A tryptophan in a loop is the most conspicuous residue at this site, yet most of what surrounds it is small or polar. The longest stretch a binder meets here runs aspartate, glycine, aspartate, serine, asparagine, alanine, glycine. Such a surface offers few greasy pockets, but it does offer exposed backbone, negative charge and shallow patches to lie against. The target is an LppP/LprE family lipoprotein from Glutamicibacter, and the binder is a small protein of 89 residues.

Target sequence: MAPTKPTPTVTKSSKPAQPSCGPKLTSGALTQLATKLPAPKISTGEIMDWKWDAEYADPSTYDECAALSWVTFPIEGATGSSPYIIALFHKGKYLGVATRTTFGFFPQVVRVDDAQLKVTYTYAKDGDSNAGASGRAVSTYSWDLNTQSVKHHGAFPPGYAQ
Binder sequence at the start: MLKIYRRKNLRSSFADEVVWVRLKNKKGNEFILEVYKDEYGFGFIEFYEKGSGRPSFRWKLSKDVNLEEVIRYYFENKLKPLGFELIER

Computed backbone of the complex, before any changes:
């Protein structure tokens, strides 16, 4: 039986201070996370048995002290247009992934502030090649203190259910 | 006539310049053959069915290859004999 992890209640007051930061992200922790991410789901809706590549995930985007930080994973054998997935963290705690469908193309993620990210997704418009993909869809992700969750605003590439 | 599409100055992409052709196989499924140059000047050739998520093949070429010359050669000598046809607009 796995140990029960304490889950804080939504409303807390007078409690001892929580650590302001989470743990450093080790390469071992990154590798373990890659095995637990949802499998790639491509534009046809098919779920593929391709693996996420922790070796080529950039850990420098993780910030154990930030209200919102991220790590982007390529698949093993990635190309510039293959699936990528964005893992999200709140002060080092893994929250899940940014999208239900795994979009192709490396997403451009920019930190707006401690609690907010701007993501620009690339997509191939009708008639584009992958290398010539000209479509852009802009999303924001924000940590919401009131709900203790990530809020999404903006657009995703067309033709995908989220 | 081989219709070659081209795009240059791909600022936020993995390629600086690309040429491509649109093809169909005997069953009518759409494929793309593309030749592109990365930020370091190396050429690549990729062939894929649209929507697949991975190319059927991807090869690195030498630096500074003529993209249009490569794509013409590969289509005419490698794909056309296998039954791939250009998609008309």
């Amino acid at each position: 039986m796995a140990p029960t992890k304490p889950t804080p209640t939504v409303t807390k007051s007078s409690k001892p201070a929580q650590p302001s930061c989470g743990p450093k992200l080790t390469s071992g922790a990154l590798t373990q996370l890659a095995t637990k991410l949802p499998a790639p789901k491509i534009s046809t809706g098919e779920i593929m048995d391709w693996k996420w590549d922790a070796e080529y995930a950039d850990p420098s985007t993780y910030d154990e002290c930030a209200a919102l930080s991220w790590v982007t994973f390529p698949i093993e054998g990635a190309t510039g247009s293959s699936p990528y997935i964005i893992a999200l963290f709140h002060k080092g705690k893994y929250l899940g992934v940014a999208t239900r469908t795994t979009f192709g193309f490396f997403p451009q993620v920019v930190r707006v502030d401690d609690a907010q990210l701007k993501v620009t997704y690339t997509y191939a418009k009708d008639g584009d090649s992958n290398a010539g993909a000209s479509g852009r869809a802009v999303s924001t992700y924000s940590w919401d203190l009131n709900t203790q969750s990530v809020k999404h605003h903006g657009a995703f590439p067309p033709g995908y259910a989220q | 006539m081989l219709k070659i599409y081209r795009r240059k100055n791909l600022r936020s992409s993995f390629a600086d310049e690309v040429v491509w052709v649109r093809l169909k196989n005997k069953k009518g499924n759409e494929f793309i053959l593309e030749v592109y140059k990365d930020e370091y000047g190396f050429g690549f050739i990729e062939f894929y069915e649209k929507g697949s998520g991975r190319p059927s093949f991807r090869w690195k070429l030498s630096k500074d290859v003529n993209l249009e010359e490569v794509i013409r050669y590969y289509f005419e000598n490698k794909l056309k004999p296998l039954g791939f046809e250009l998609i008309e607009r």

In the target, the tryptophan is W50 and the polar stretch is D126 to G132, with G80, S81 and F105 nearby. At the start, the binder's F14 lay across several of these residues, R7 paired with D128, E34 and Y48 held the S129 to A131 region, and R54 reached W50. Every structure and every effect described below came out of a computer model, and none has been checked in the laboratory. Each design altered the best sequence found up to that point, called here the parent sequence.

The first design carried one swap, Y48->H. Y48 sat on a strand of the binder, where its side chain hydrogen-bonded to the backbone of the target's N130 and rested against that residue. The predicted effect on the binder's hold on the target: looser. The parent sequence stayed as it was. H48 still bonded to N130 and lay against it, but the binder shifted, and E34 and R54 each lost a contact. Histidine's smaller ring may have filled the space less well.

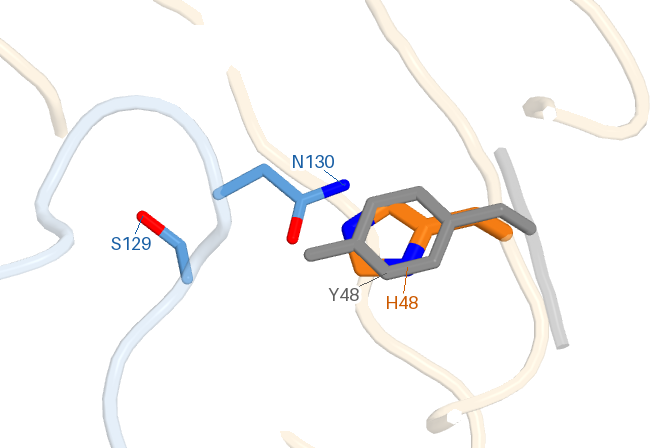
Y48->H near the target's S129 and N130, with the old side chain in gray, the new one in orange and the target's residues in blue. Each close-up shows one of several predicted models, with close polar atoms joined by dashes; the text follows the consensus of the predictions, so the two can differ.

The next design made the swap F14->A. F14, in a binder loop, lay against the target's G80, S81, F105, N130 and A131. With F14->A, this binder was predicted to grip the target far worse, and the swap was dropped. The model could not place the variant reliably, so its new contacts cannot be read. The likely reason is size: alanine has almost no surface with which to replace an aromatic ring.

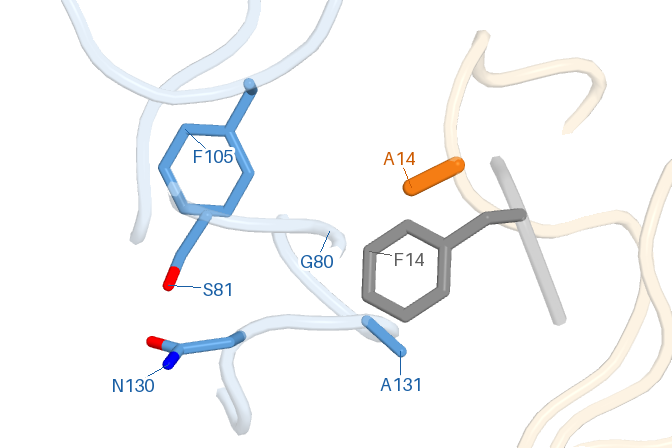
F14->A beside the target's G80, S81, F105, N130 and A131.

Then came R7->G + Y48->E. R7, on a strand, formed a salt bridge with the target's D128 and a hydrogen bond to the backbone of G132, while Y48 held N130 as before. The model expected this pair to weaken binding severely, and the parent sequence was kept. No trustworthy placement came out of it. Glycine cannot supply arginine's positive charge, and glutamate brings a negative one close to an acidic loop, but the pair does not show which swap did more harm.

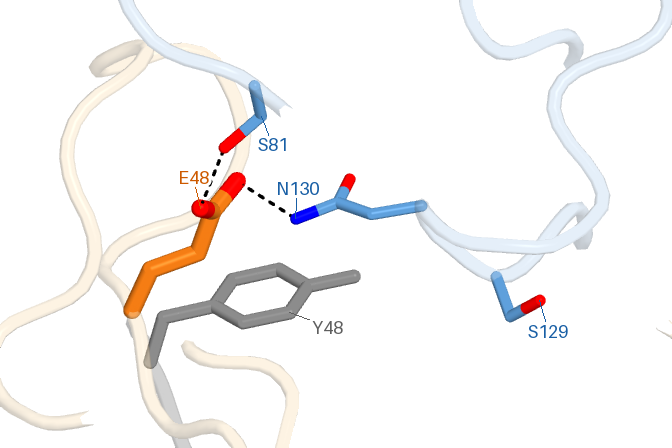
Y48->E near the target's S81, S129 and N130.

Position 14 was altered again in F14->L + K50->D. F14 had the broad contact already described, and K50, in a loop, only just reached the target's G127. The predicted effect on the binder's hold: much looser. Neither swap was kept. The placement was again too uncertain to read. Leucine is greasy but not aromatic, and aspartate puts negative charge near D126 and D128; either could have contributed.

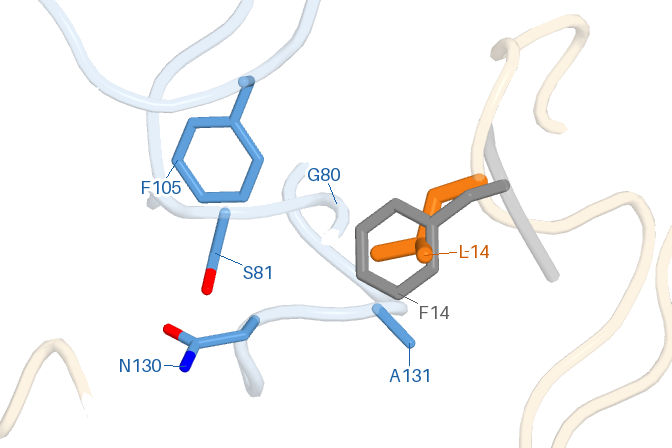
F14->L beside the target's G80, S81, F105, N130 and A131.

The design after that paired L10->Y + Y36->W. L10, in a loop, lay against the target's G132, and Y36, on a strand, against A131. With both swaps, this binder was predicted to grip the target far worse, so the parent sequence did not change. The model gave no dependable view of either new side chain. Both replacements are bulkier, which may not have suited such small target residues, but the blame cannot be divided between them.

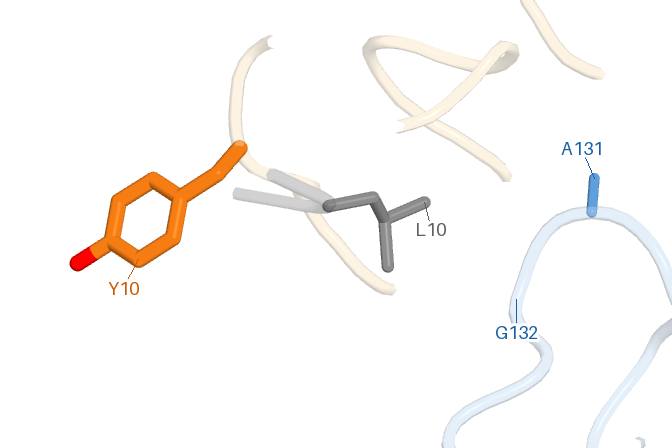
L10->Y near the target's A131 and G132.

K50->H was tested alone. K50 made only a marginal contact with the target's G127. The swap was predicted to worsen binding, though not as drastically as the pair that put aspartate here, and it was not carried forward. The position of H50 was too uncertain to interpret. Lysine's full positive charge probably suits a neighborhood containing D126 and D128 better than histidine, which is mostly neutral.

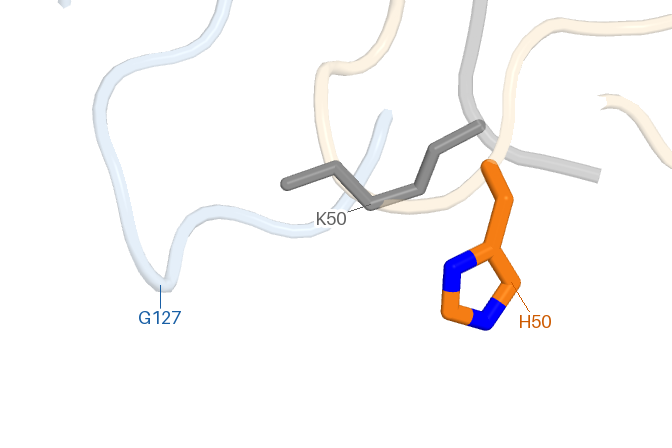
K50->H near the target's G127.

Next, F14->Y kept the aromatic ring and added a hydroxyl group. The old F14 touched G80, S81, F105, N130 and A131 through packing alone. The predicted effect on the binder's hold on the target: far tighter. This swap was carried forward, and Y14 became part of the parent sequence. Y14 still lay against G80, F105 and A131, and its side chain now hydrogen-bonded to the backbone of N130 and A131. The hydroxyl probably helped by meeting polar backbone that phenylalanine could only cover.

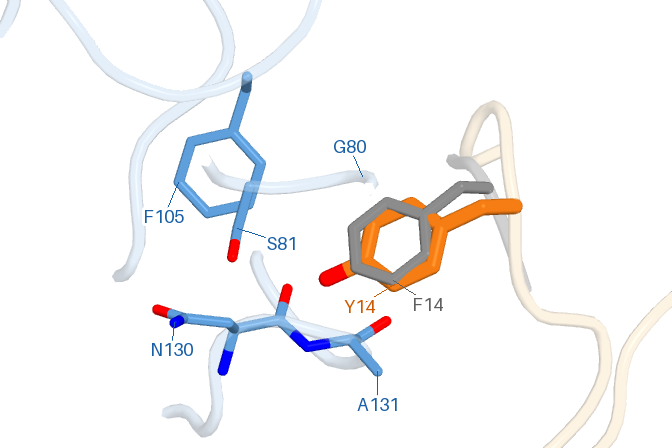
F14->Y beside the target's G80, S81, F105, N130 and A131.

With Y14 in place, the following design tried S12->H + E34->H. S12, in a loop, brushed the target's A131. E34, on a strand, hydrogen-bonded to S129 and to the backbone of A131 and lay against both. This binder was predicted to grip the target far worse, and neither swap was kept. The binder settled in a different pose, and neither histidine held a lasting contact. Losing glutamate's negative charge and its bonds is a plausible cause, though S12 changed too.

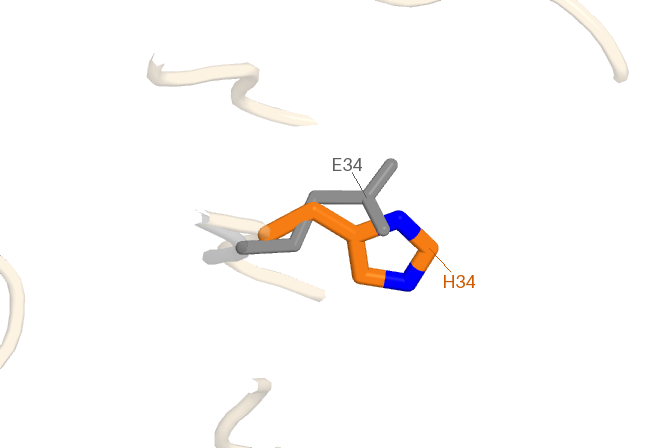
E34->H, with the old binder laid onto the new pose and no target residues drawn.

S12 changed again in S12->V + V18->Y. S12 still only grazed the target's A131, while V18, on a strand, lay against the same residue. The model expected the pair to weaken binding heavily, and the parent sequence was kept. The predicted placement was too unsure to show what the new side chains did. Tyrosine is much larger than valine and may have crowded A131, but this design cannot separate the two swaps.

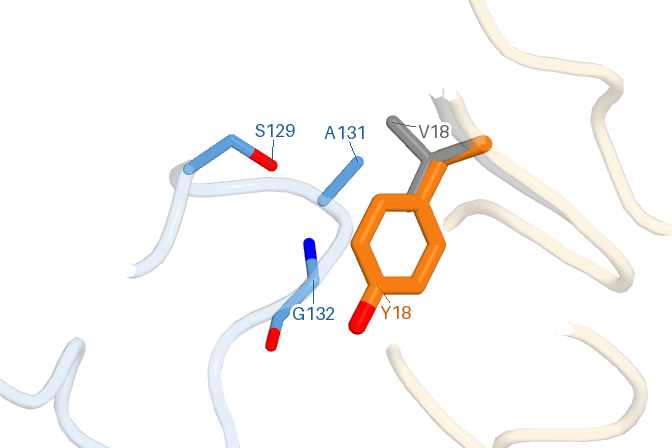
V18->Y near the target's S129, A131 and G132, with the variant laid onto the earlier pose.

Y48->F then isolated one feature of Y48, its hydroxyl group. Y48 still hydrogen-bonded to the backbone of the target's N130 and lay against it. The predicted effect on the binder's hold: much looser. The swap was not kept. The binder took up a different pose, in which F48 had no stable contact with the target. Because phenylalanine keeps the ring, the missing hydroxyl is the likely cause.

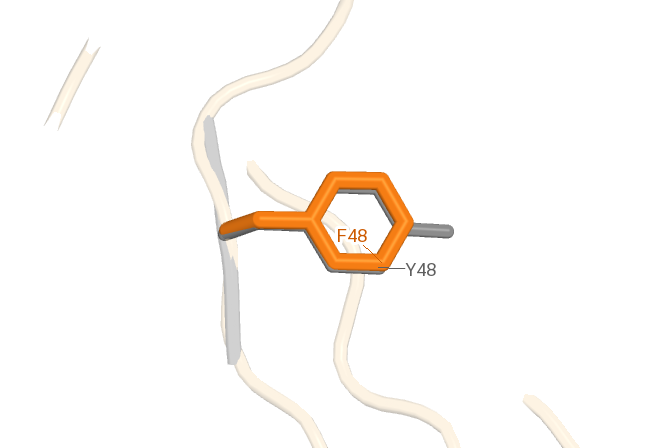
Y48->F, with the old binder laid onto the new pose and no target residues drawn.

Another design combined R11->E + R22->L. R11, in a loop, was just within reach of the target's R136, and R22, on a strand, of G127. With the two together, this binder was predicted to grip the target better, a plain gain rather than a large one. Both swaps joined Y14 in the parent sequence. E11 formed a hydrogen bond from its backbone to R136, L22 lay against G127, and the binder's R89 gained a salt bridge with D126. Removing one positive charge from beside another, at R136, probably helped, but the gain belongs to the pair.

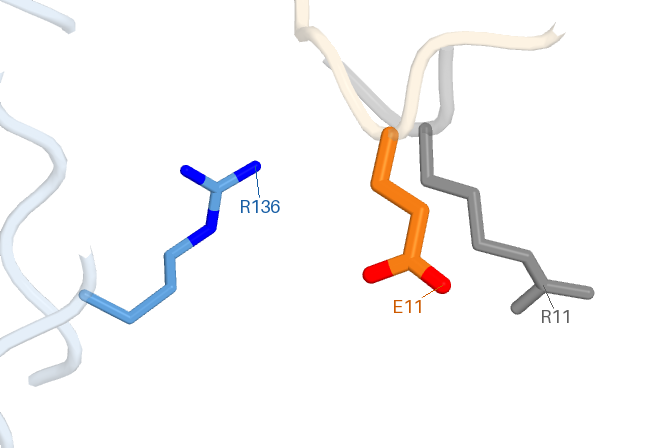
R11->E near the target's R136.

On that sequence, Y14->L + I32->V was tried. Y14 lay against the target's G80 and A131 and bonded to the backbone of N130 and A131; I32, on a strand, lay against S129. The model expected the pair to weaken binding greatly, and the parent sequence stood. The binder shifted, and neither new side chain kept a steady hold. Leucine has neither tyrosine's ring nor its hydroxyl, which is the likelier problem, since valine is only slightly smaller than isoleucine.

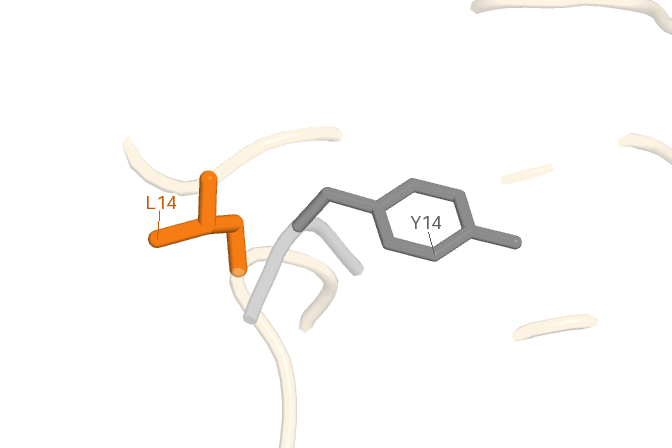
Y14->L, with the old binder laid onto the new pose and no target residues drawn.

L10->Y returned, this time alone. L10 now had only slight contact with the target's A131 and G132. The predicted effect on the binder's hold: neither tighter nor looser. The swap was not adopted. Y10 did gain a hydrogen bond to the backbone of A131 and lay against both residues, so the contacts do not explain the lack of benefit.

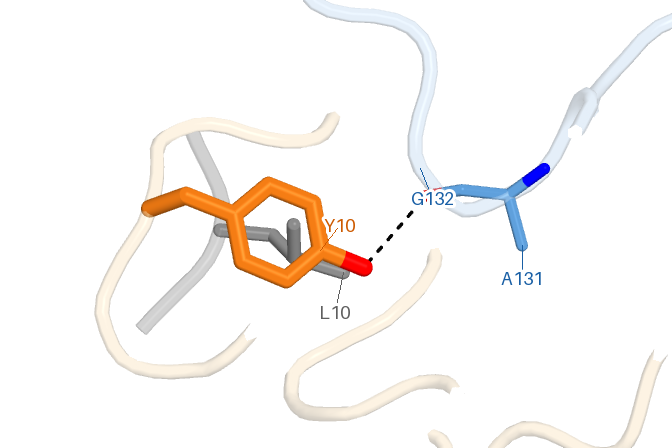
L10->Y near the target's A131 and G132.

The next design was Y14->T + V18->I. Y14 had the packing and backbone bonds just described, and V18 lay against A131. With both swaps, this binder was predicted to grip the target far worse, and the parent sequence was retained. The pose changed, and neither residue held the target steadily. Threonine keeps a hydroxyl but has no ring, which suggests that the hydroxyl alone is not enough at position 14, although V18->I may have played a part.

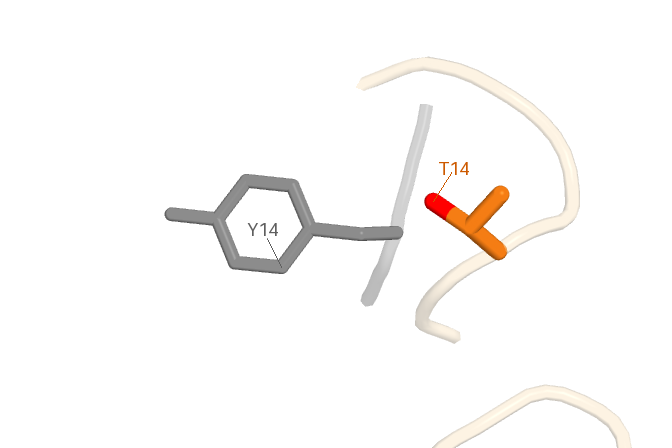
Y14->T, with the old binder laid onto the new pose and no target residues drawn.

E34->H + S52->T followed. E34 bonded to S129 and to the backbone of A131, and S52, in a loop, came only marginally near the target's I42 and W50. The pair was expected to weaken binding badly, and it was not kept. The binder again adopted a different pose, without steady contact from either residue. Serine to threonine is a mild change, so losing glutamate's charge is the likelier cause, but not a proven one.

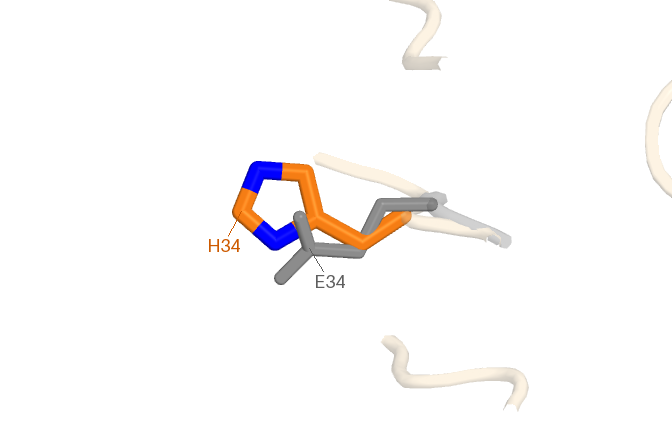
E34->H, with the old binder laid onto the new pose and no target residues drawn.

A gentler change at position 34 came in E34->Q + R54->Y. E34 had the same bonds as before, while R54, in a loop, lay against the target's W50 and I75 and bonded to the backbone of E76. The predicted effect on the binder's hold on the target: far looser. The parent sequence was unchanged. Q34 kept E34's contacts and added a bond to the backbone of N130, and Y54 lay against W50, I75 and T79. However, R54's bond to E76 was gone, as was the bridge between R89 and D126. Lost charge may matter at either position, but the contacts alone do not account for so large a drop.

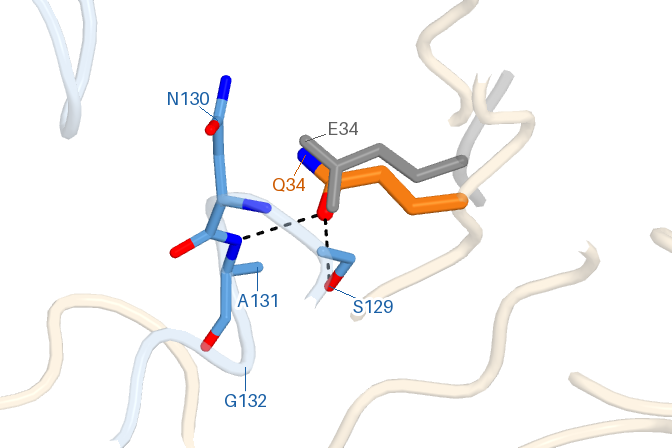
E34->Q near the target's S129, N130, A131 and G132.

The best sequence overall was therefore the one carrying F14->Y, R11->E and R22->L, predicted to bind far better than the starting binder.

Best binder sequence: MLKIYRRKNLESSYADEVVWVLLKNKKGNEFILEVYKDEYGFGFIEFYEKGSGRPSFRWKLSKDVNLEEVIRYYFENKLKPLGFELIER

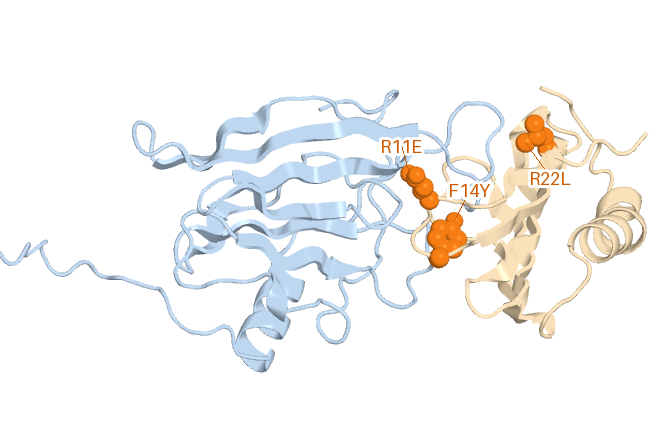
The whole complex, with the target in pale blue, the binder in pale orange and the side chains that differ from the start shown as orange spheres.

What the predictions favor for this target is a binder that pairs aromatic rings with polar groups along the loop from D126 to G132. Position 14 gives the clearest lesson: it wants a ring with a hydroxyl, so tyrosine, with phenylalanine a distant second and alanine, tested alone, a poor choice. Leucine and threonine also did badly there, though always beside another swap. Position 48 likewise wants tyrosine, since neither histidine nor phenylalanine could replace it.

Charge deserves equal care. Lysine is favored at position 50, near D126. Glutamate looks valuable at position 34, and arginine at positions 7 and 54, but these three were changed only in company, so the evidence is weaker. Glutamate at 11 with leucine at 22 is favored as a pair. Position 10 accepted leucine or tyrosine equally in the later sequence. Around A131, it seems prudent to keep V18 and Y36, whose replacements were never tested alone. Above all, the predictions advise against trimming the ring at 14, removing the hydroxyl at 48, or putting negative charge next to the target's aspartates.